# Fitting an antibody Fv to a DUF4160 domain-containing protein

A surface that mixes charged and nonpolar groups sets a binder competing tasks: it must cover the nonpolar patches without stripping water from charges that it cannot pair. The site on this DUF4160 domain-containing protein posed that problem, with alanine, leucine and proline lying among acidic and basic side chains. No binding was measured, and every structure and outcome described here came from computational prediction.

Target sequence: MPVVLRVNGYKFWFYEADVNGPPHVHVGREGKEAKFWLDPIREARAGRFKSFELSDIKRIIEDNHAFLLAAWESEKSKHVNS

Starting Fv: VH: QVQLKESGPGLVAPSQSLSITCTVSGFSLTDYSVNWVRQPPGKGLEWLGMISYSGRTNYNSALKSRLSISKDNSKSQVFLKMNSLHTDDTARYYCARDYRSLLLYWGQGTTLTVSS VL: DIQMTQSPASLSASVGETVTITCRASGNIFNVLAWYQQKQGKSPQLLVYYVSKLADGVPSRFSGSGSGTQYSLKINSLQPEDFGSYYCQHGLTNPRTFGGGTKLEIK

Predicted structure:
């Protein structure tokens, strides 16, 4: 899956499998993976990240929220229209 | 049902301070950001600032020295304070909630007149 | 800061005509672009988001297009209820600046 955003070693991406669900993003670093909802921004799955890492991830999502939502909508449109 | 309603003083003298309250319902202030926008009579929309769901604030740089935005999550209220008012601050003031980083939900606005 | 330059500032057209309003951003806004309609005496209403997506209840005679720094709103077959002001706004970064507005008057 192509990475849509890279910040502080964190990689952010979408899976194509659930384009009809609520907007969300996957985030990974050093073999750990978490999932966050984007509307509203909320932890969906912490994975193996520690509290301070989840707080950092949430701040990165907040700072890039508009971009991530637009990227989600772009990916959703490709799936629905195809 | 998402609703926002602004309430303010209506008329204020120059050099005084403005305080406007945005009361929200249908959503939590811990989930969504709230923006402030004003519109002088017969003129366009001007973004003033916002307070994020996490409590971080951002301001229009031209007005930053006079603006303060705060909130009380438990009372579902967002506050706009502006100091050192002058007649150019006469406008309708709106609060609005983000929808996918854009503004779907707007209050009705409240009019501020700055006049002696 | 990203500035939004909107044109024209005012526009007069007849019912049934097609009009186009444009908005230029001073930097790439990655399609985080909205159009608002404001009827006289009312709050602004979101019309189009992410360039081309219509908000709920917006008629299909409205369409948005563009990318990068250049964006347009098109109104086909203009109706009397389309009278009012139109604003673009980017939502990518703070400040989330508005365009200067377009006042659309129906002849």
């Amino acid at each position: 899956m192509p990475v849509v955003l890279r910040v502080n070693g964190y990689k952010f991406w979408f899976y194509e499998a659930d384009v009809n669900g609520p907007p969300h993003v996957h985030v990974g670093r050093e073999g750990k993976e978490a999932k966050f909802w984007l509307d509203p921004i909320r932890e969906a799955r912490a994975g193996r990240f520690k509290s301070f890492e989840l707080s950092d991830i949430k701040r990165i999502i907040e700072d890039n929220h508009a971009f991530l939502l637009a990227a989600w909508e772009s990916e959703k449109s490709k799936h629905v229209n195809s | 049902q998402v609703q926002l309603k602004e309430s303010g003083p209506g008329l204020v003298a120059p050099s005084q301070s403005l305080s406007i309250t945005c009361t929200v319902s249908g959503f939590s202030l811990t989930d969504y950001s709230v923006n402030w926008v004003r519109q002088p009579p017969g003129k366009g929309l001007e973004w003033l600032g916002m307070i994020s769901y996490s409590g971080r604030t951002n301001y229009n740089s031209a007005l930053k020295s006079r603006l303060s935005i705060s909130k009380d999550n438990s009372k579902s209220q967002v506050f706009l304070k502006m100091n050192s008012l002058h007649t150019d601050d006469t406008a309708r003031y709106y609060c609005a909630r983000d929808y996918r980083s854009l503004l779907l939900y707007w209050g009705q606005g409240t009019t501020l007149t700055v006049s002696s | 800061d990203i500035q939004m330059t909107q044109s024209p500032a005012s526009l007069s057209a007849s019912v049934g005509e097609t009009v186009t309003i444009t908005c230029r951003a001073s930097g790439n806004i990655f399609n985080v672009l909205a159009w608002y309609q404001q009827k006289q005496g009312k709050s602004p209403q979101l019309l189009v988001y992410y360039v081309s997506k219509l908000a709920d209840g917006v008629p299909s005679r409205f369409s948005g297009s563009g990318s990068g720094t250049q964006y347009s709103l098109k109104i086909n077959s203009l109706q009397p209820e389309d009278f009012g002001s139109y604003y673009c706004q980017h939502g990518l970064t703070n400040p989330r600046t508005f365009g200067g507005g377009t006042k659309l008057e129906i002849k």

Binder residues carry the prefix H: (heavy chain) or L: (light chain), and target residues carry none. Numbering is sequential along each chain and follows no antibody scheme.

In the starting model, the heavy chain's first complementarity-determining region (CDR-H1) met Asp39, Pro40 and Arg42, while CDR-H2 lay against Ile41, Glu62 and Asp63. In CDR-H3, H:Arg100 formed salt bridges with Asp39 and Glu73. The light chain covered the helical surface from Ala66 onward. Each step was made on, and compared with, the best design so far, called the working design.

## Step 1: H:Y99F

The CDR-H3 mutation H:Y99F was predicted to be tolerated, scoring about level with the starting design. H:Tyr99 had only grazed Asp39, and phenylalanine made no consistent target contact, suggesting that the hydroxyl contributed little. The mutation was not kept.

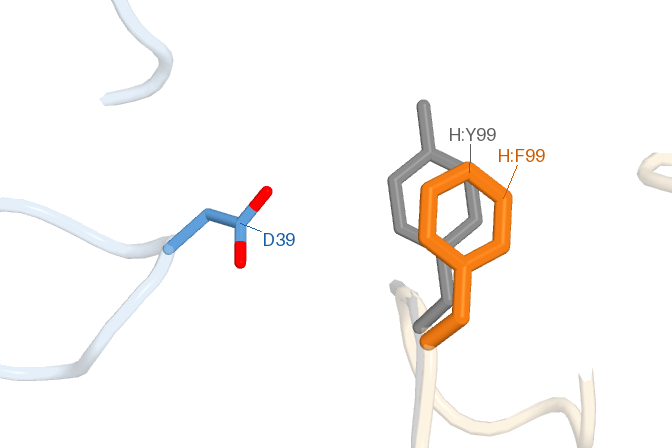
H:Y99F near Asp39, with the old side chain in gray, the new one in orange and the target residue in blue. In every panel, a dashed line is a polar contact in that particular model; a bond that most other predictions lack is treated as absent in the text.

## Step 2: H:S101G and L:Y50R

Together, H:S101G in CDR-H3 and L:Y50R in CDR-L2 scored below the working design. H:Ser101 had rested on Ala66, and L:Tyr50 on Leu69, Ala70 and Glu73. The variant could not be placed reliably, so its contacts were unknown. A looser loop or lost aromatic packing could have been responsible, and both mutations were dropped.

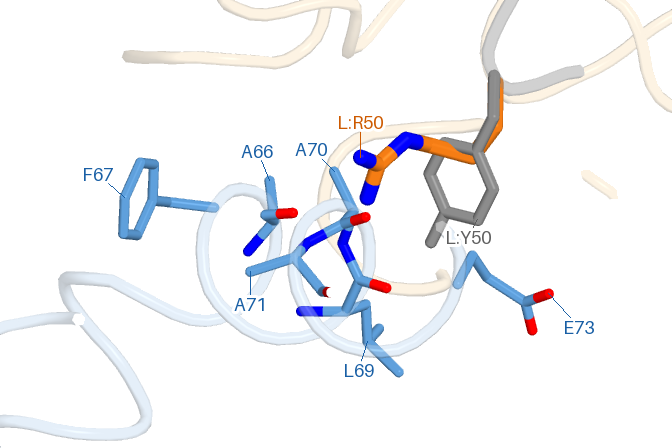
L:Y50R, laid onto the earlier design's pose, with Ala66, Phe67, Leu69, Ala70 and Glu73.

## Step 3: L:K53R

Predicted affinity hardly moved with L:K53R in CDR-L2. Lysine had touched Glu73 and hydrogen-bonded to Ser77. Arginine formed a salt bridge with Glu73, but gave up the hydrogen bond and approached the positive Lys76. Gain and cost may have cancelled, and lysine stayed.

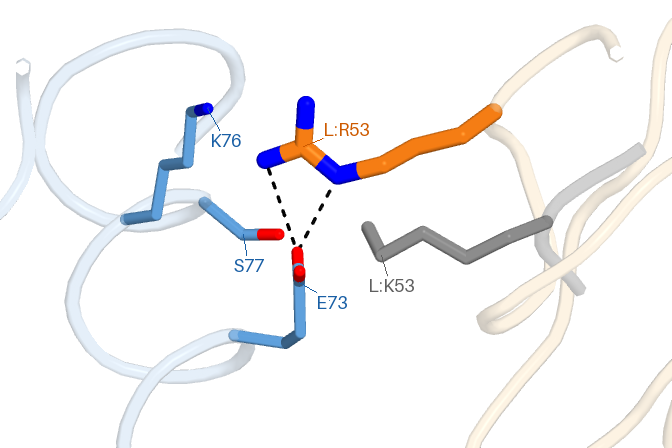
L:K53R with Glu73, Lys76 and Ser77.

## Step 4: H:Y53F

The CDR-H2 mutation H:Y53F was predicted to be advantageous. Both rings lay against Ile41 and Glu62, and elsewhere the model lost the L:Tyr50 contact with Ala70 and the L:Lys53 hydrogen bond to Ser77. The contacts therefore did not explain the gain, although phenylalanine may have avoided the cost of partly burying a hydroxyl. H:Phe53 entered the working design.

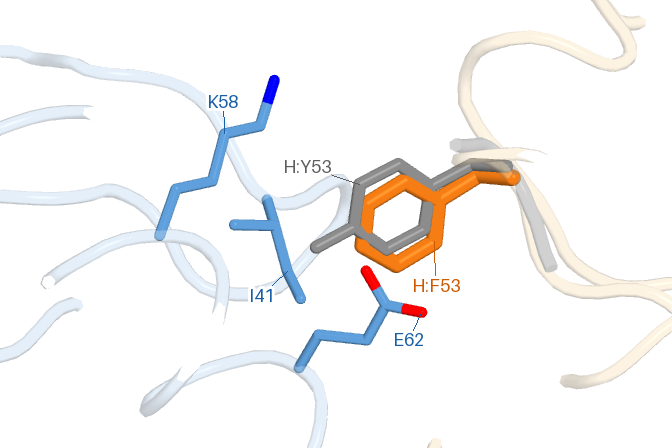
H:Y53F with Ile41, Lys58 and Glu62.

## Step 5: L:F30L

Predicted affinity rose with L:F30L in CDR-L1. In the working design, the phenylalanine had only brushed Ala70, whereas leucine settled against Phe67. Nearby, L:Leu92 took over from L:Val32 in packing against Ala66. The smaller, branched side chain may have fitted the helix more easily, and it was carried forward.

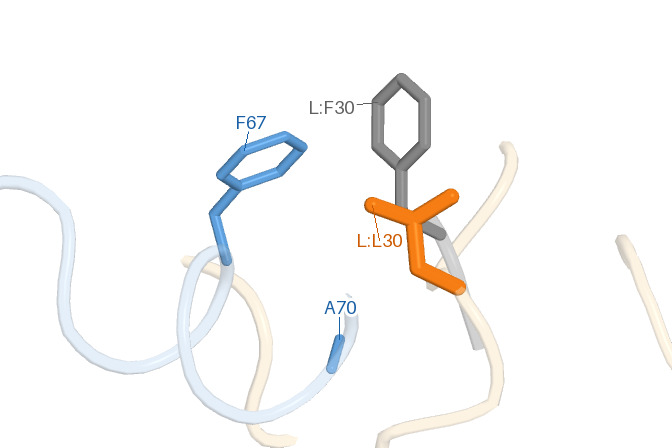
L:F30L with Phe67 and Ala70.

## Step 6: H:D31K

The charge reversal H:D31K in CDR-H1 was predicted to be damaging. Lysine preserved the contact with Pro40 but lost the salt bridge that aspartate had made with Arg42. Either that loss or the arrival of a positive charge in the arginine's neighbourhood could have accounted for the result. Aspartate was retained.

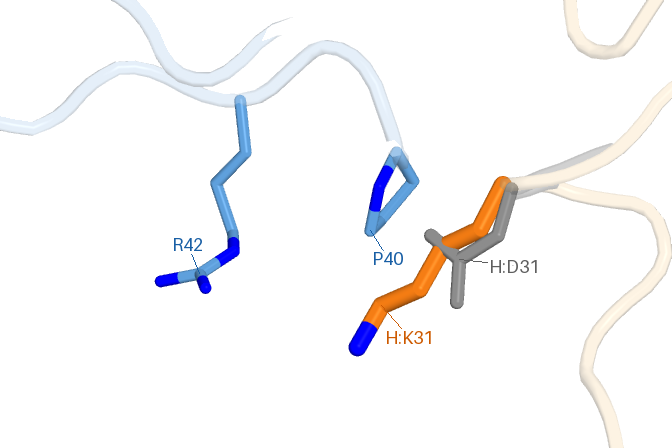
H:D31K with Pro40 and Arg42.

## Step 7: H:S101R and L:V32I

The pairing of H:S101R in CDR-H3 with L:V32I in CDR-L1 scored above the working design. Serine had reached only Ala66, while arginine stretched across His65, Ala66 and Leu69. Isoleucine turned valine's glancing contact with Ala66 and Ala70 into closer packing. Meanwhile, L:Leu30 shifted from Phe67 to Ala70, L:Leu92 left Ala66, and H:Arg56 gained contact with Glu62.

Alanines leave room on a helix surface, which the larger side chains plausibly filled. Neither mutation could be credited separately, and both were kept.

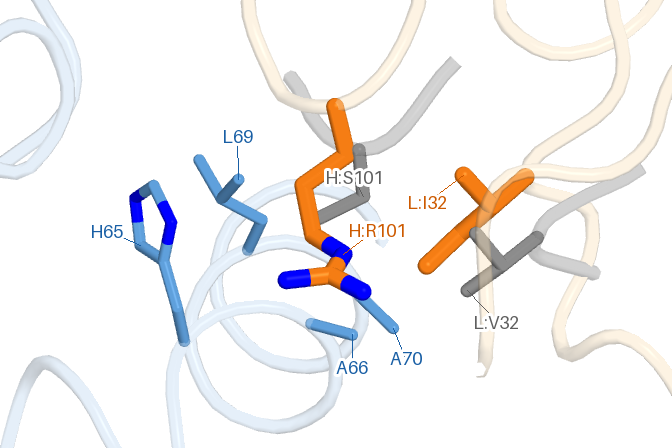
H:S101R and L:V32I with His65, Ala66, Leu69 and Ala70.

## Step 8: H:R100V and L:I32E

Predicted affinity fell sharply when H:R100V in CDR-H3 was combined with L:I32E in CDR-L1. H:Arg100 had lain against Pro23, Asp39 and Leu69 while pairing with the charges of Asp39 and Glu73. L:Ile32 had covered Ala66 and Ala70.

No dependable binding geometry emerged for the variant. Valine could not supply salt bridges, and glutamate would have brought a charge to a nonpolar patch, so either or both may have done the harm. The pair was discarded.

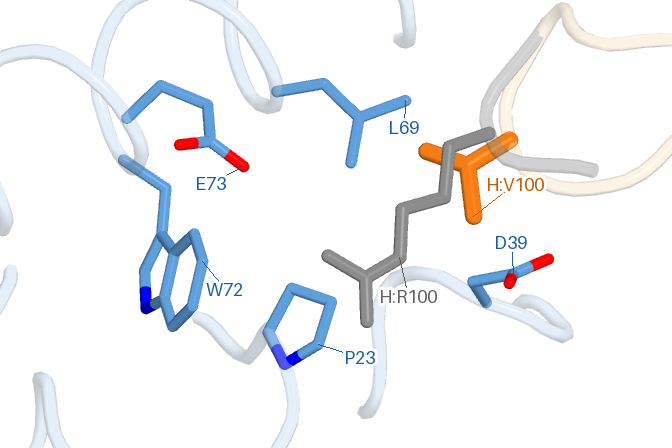
H:R100V, laid onto the earlier design's pose, with Pro23, Asp39, Leu69, Trp72 and Glu73.

## Step 9: H:F53L

With H:F53L in CDR-H2, the variant scored below the working design. Leucine still met Ile41 and Glu62, but packing was lost between H:Arg56 and Glu62 and between H:Arg101 and Leu69. A flat ring may have seated the surrounding loops better than a branched chain did, so hydrophobicity alone seemed insufficient. Phenylalanine stayed.

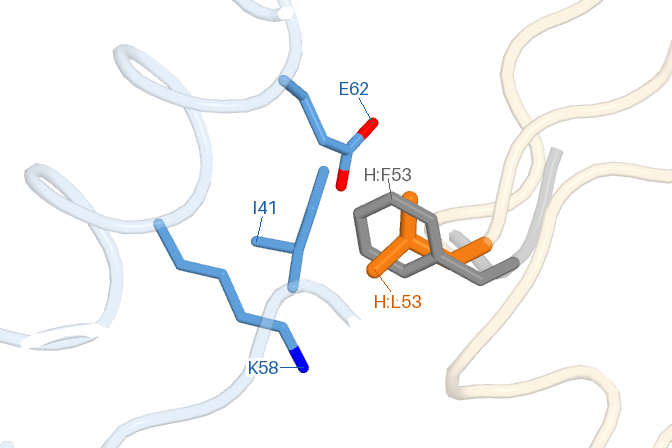
H:F53L with Ile41, Lys58 and Glu62.

## Step 10: H:F53Y

The reversion H:F53Y was predicted to be damaging. Tyrosine retained the contacts with Ile41 and Glu62, while H:Arg100 lost its salt bridge to Asp39. Agreement with step 4, now in a different sequence background, strengthened the inference that a hydroxyl suited this position poorly. The working design was unchanged.

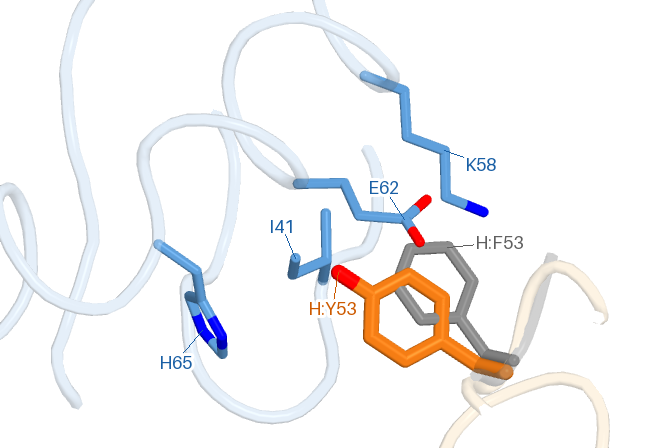
H:F53Y with Ile41, Lys58, Glu62 and His65.

## Step 11: H:R56K

The CDR-H2 mutation H:R56K was predicted to be tolerated, with no clear gain. Like arginine, lysine lay against Glu62 and paired with Asp63, but it avoided the close approach to Arg59. That relief may have been offset by loss of the salt bridge between H:Arg100 and Asp39. Arginine was retained.

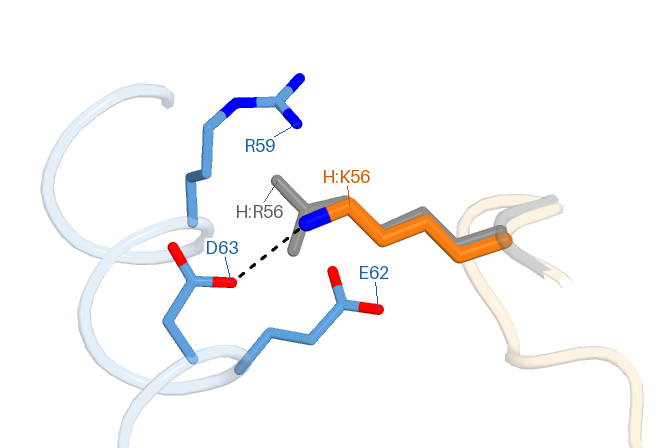
H:R56K with Arg59, Glu62 and Asp63.

## Step 12: H:Y99H

In CDR-H3, H:Y99H left predicted affinity about the same. Histidine, like tyrosine, only skimmed Asp39. Together with step 1, this suggested that the position accepted rings of differing polarity because it contributed little directly to the interface. The mutation was not adopted.

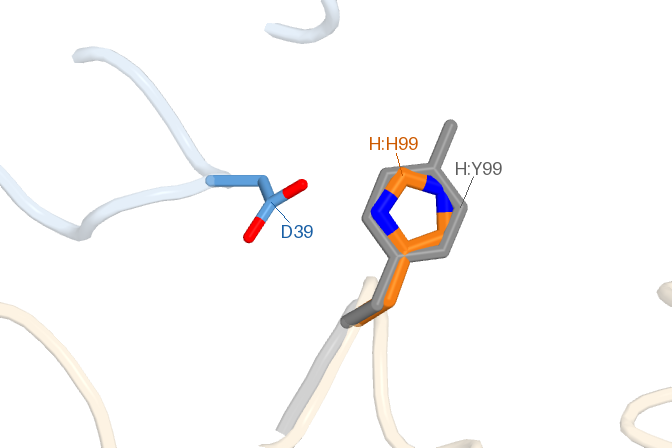
H:Y99H with Asp39.

## Step 13: H:Y32V

Predicted affinity fell with H:Y32V in CDR-H1. Both side chains contacted Pro40, but H:Arg100 exchanged its salt bridge with Asp39 for a backbone hydrogen bond. Losing that bridge had been tolerated in step 11, so it was an incomplete explanation. The broad tyrosine ring may also have covered the proline better, and it remained in place.

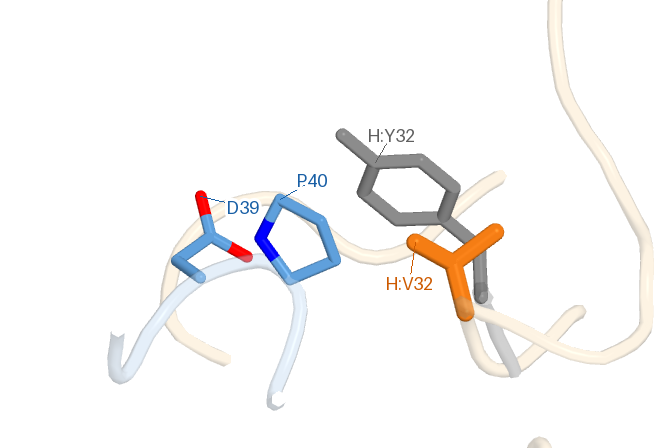
H:Y32V with Asp39 and Pro40.

## Step 14: L:I32P

The CDR-L1 variant L:I32P scored below the working design. Where isoleucine had fitted against Ala66 and Ala70, proline scarcely reached Ala70. Neighbouring L:Asn31 gained packing against Ala70 and a hydrogen bond to its backbone, apparently without compensating. Proline's short reach or its constraint on the loop was a likely cause, and isoleucine stayed.

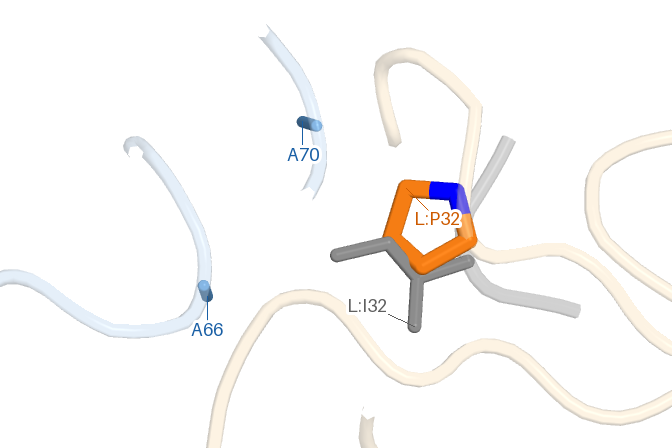
L:I32P with Ala66 and Ala70.

## Step 15: H:Y99N and L:G91N

Combining H:Y99N in CDR-H3 with L:G91N in CDR-L3 was predicted to be severely damaging. Before and after, these positions made only marginal contact with Asp39 and Ala66, respectively. L:Leu30 lost Ala70 and H:Arg100 gained a backbone hydrogen bond to Asp39, changes that did not explain so large a fall. Removing a ring or crowding a glycine site may have disturbed the loops themselves. Neither mutation was kept.

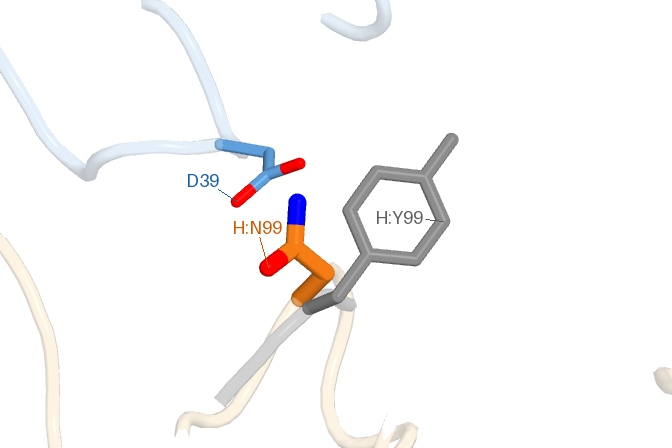
H:Y99N with Asp39.

## Step 16: H:D31L

The CDR-H1 mutation H:D31L scored about level with the working design. Leucine kept the Pro40 contact and replaced the salt bridge to Arg42 with packing against that residue. The bridge thus appeared replaceable, suggesting that lysine's penalty in step 6 arose from its positive charge or its failure to pack against Arg42. Aspartate stayed.

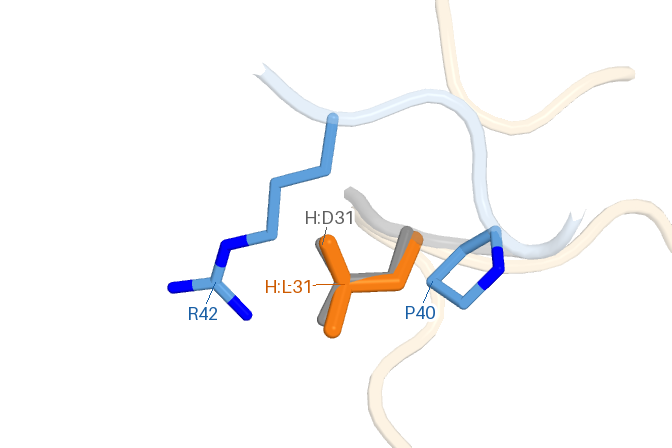
H:D31L with Pro40 and Arg42.

## The resulting design: H:Y53F, H:S101R, L:F30L and L:V32I

The best design overall was the one reached in step 7. It scored far above the starting Fv, and its interface was predicted with confidence.

Final Fv: VH: QVQLKESGPGLVAPSQSLSITCTVSGFSLTDYSVNWVRQPPGKGLEWLGMISFSGRTNYNSALKSRLSISKDNSKSQVFLKMNSLHTDDTARYYCARDYRRLLLYWGQGTTLTVSS VL: DIQMTQSPASLSASVGETVTITCRASGNILNILAWYQQKQGKSPQLLVYYVSKLADGVPSRFSGSGSGTQYSLKINSLQPEDFGSYYCQHGLTNPRTFGGGTKLEIK

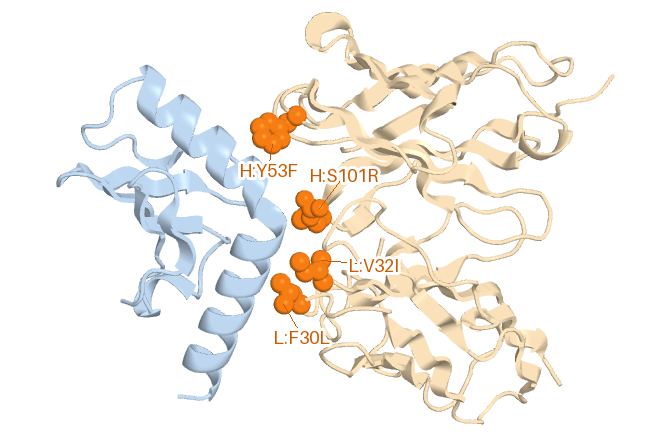
The whole final complex, with the target in pale blue, the binder in pale orange and the side chains that differ from the start as orange spheres.

## What the predictions favored

At the acidic groups, the predictions favored keeping complementary partners. H:Arg100 spanned Asp39 and Glu73, although its contribution was never isolated. H:Ser52 and H:Ser54 hydrogen-bonded to Glu62, and either lysine or arginine served at H:56, beside Asp63, and at L:53, beside Glu73.

The gains came at positions that made packing contacts. Against Ile41 and Glu62, H:53 preferred phenylalanine to tyrosine or leucine. Along the helix from His65 to Ala70, the models favored leucine at L:30 and the combination of H:Arg101 with L:Ile32. Tyrosine outscored valine at H:32, over Pro40, while H:31 accepted aspartate or leucine and H:99 accepted each ring tried.

The single changes to avoid, on these predictions, were lysine at H:31, proline at L:32 and the aliphatic replacements of H:Tyr32 and H:Phe53. Three further warnings applied only to pairs: H:S101G with L:Y50R and, more strongly, H:R100V with L:I32E and H:Y99N with L:G91N. Overall, the modelled site favored positive side chains at its carboxylates, aromatic rings against Pro40 and Ile41, and aliphatic cover over the alanines of its helix.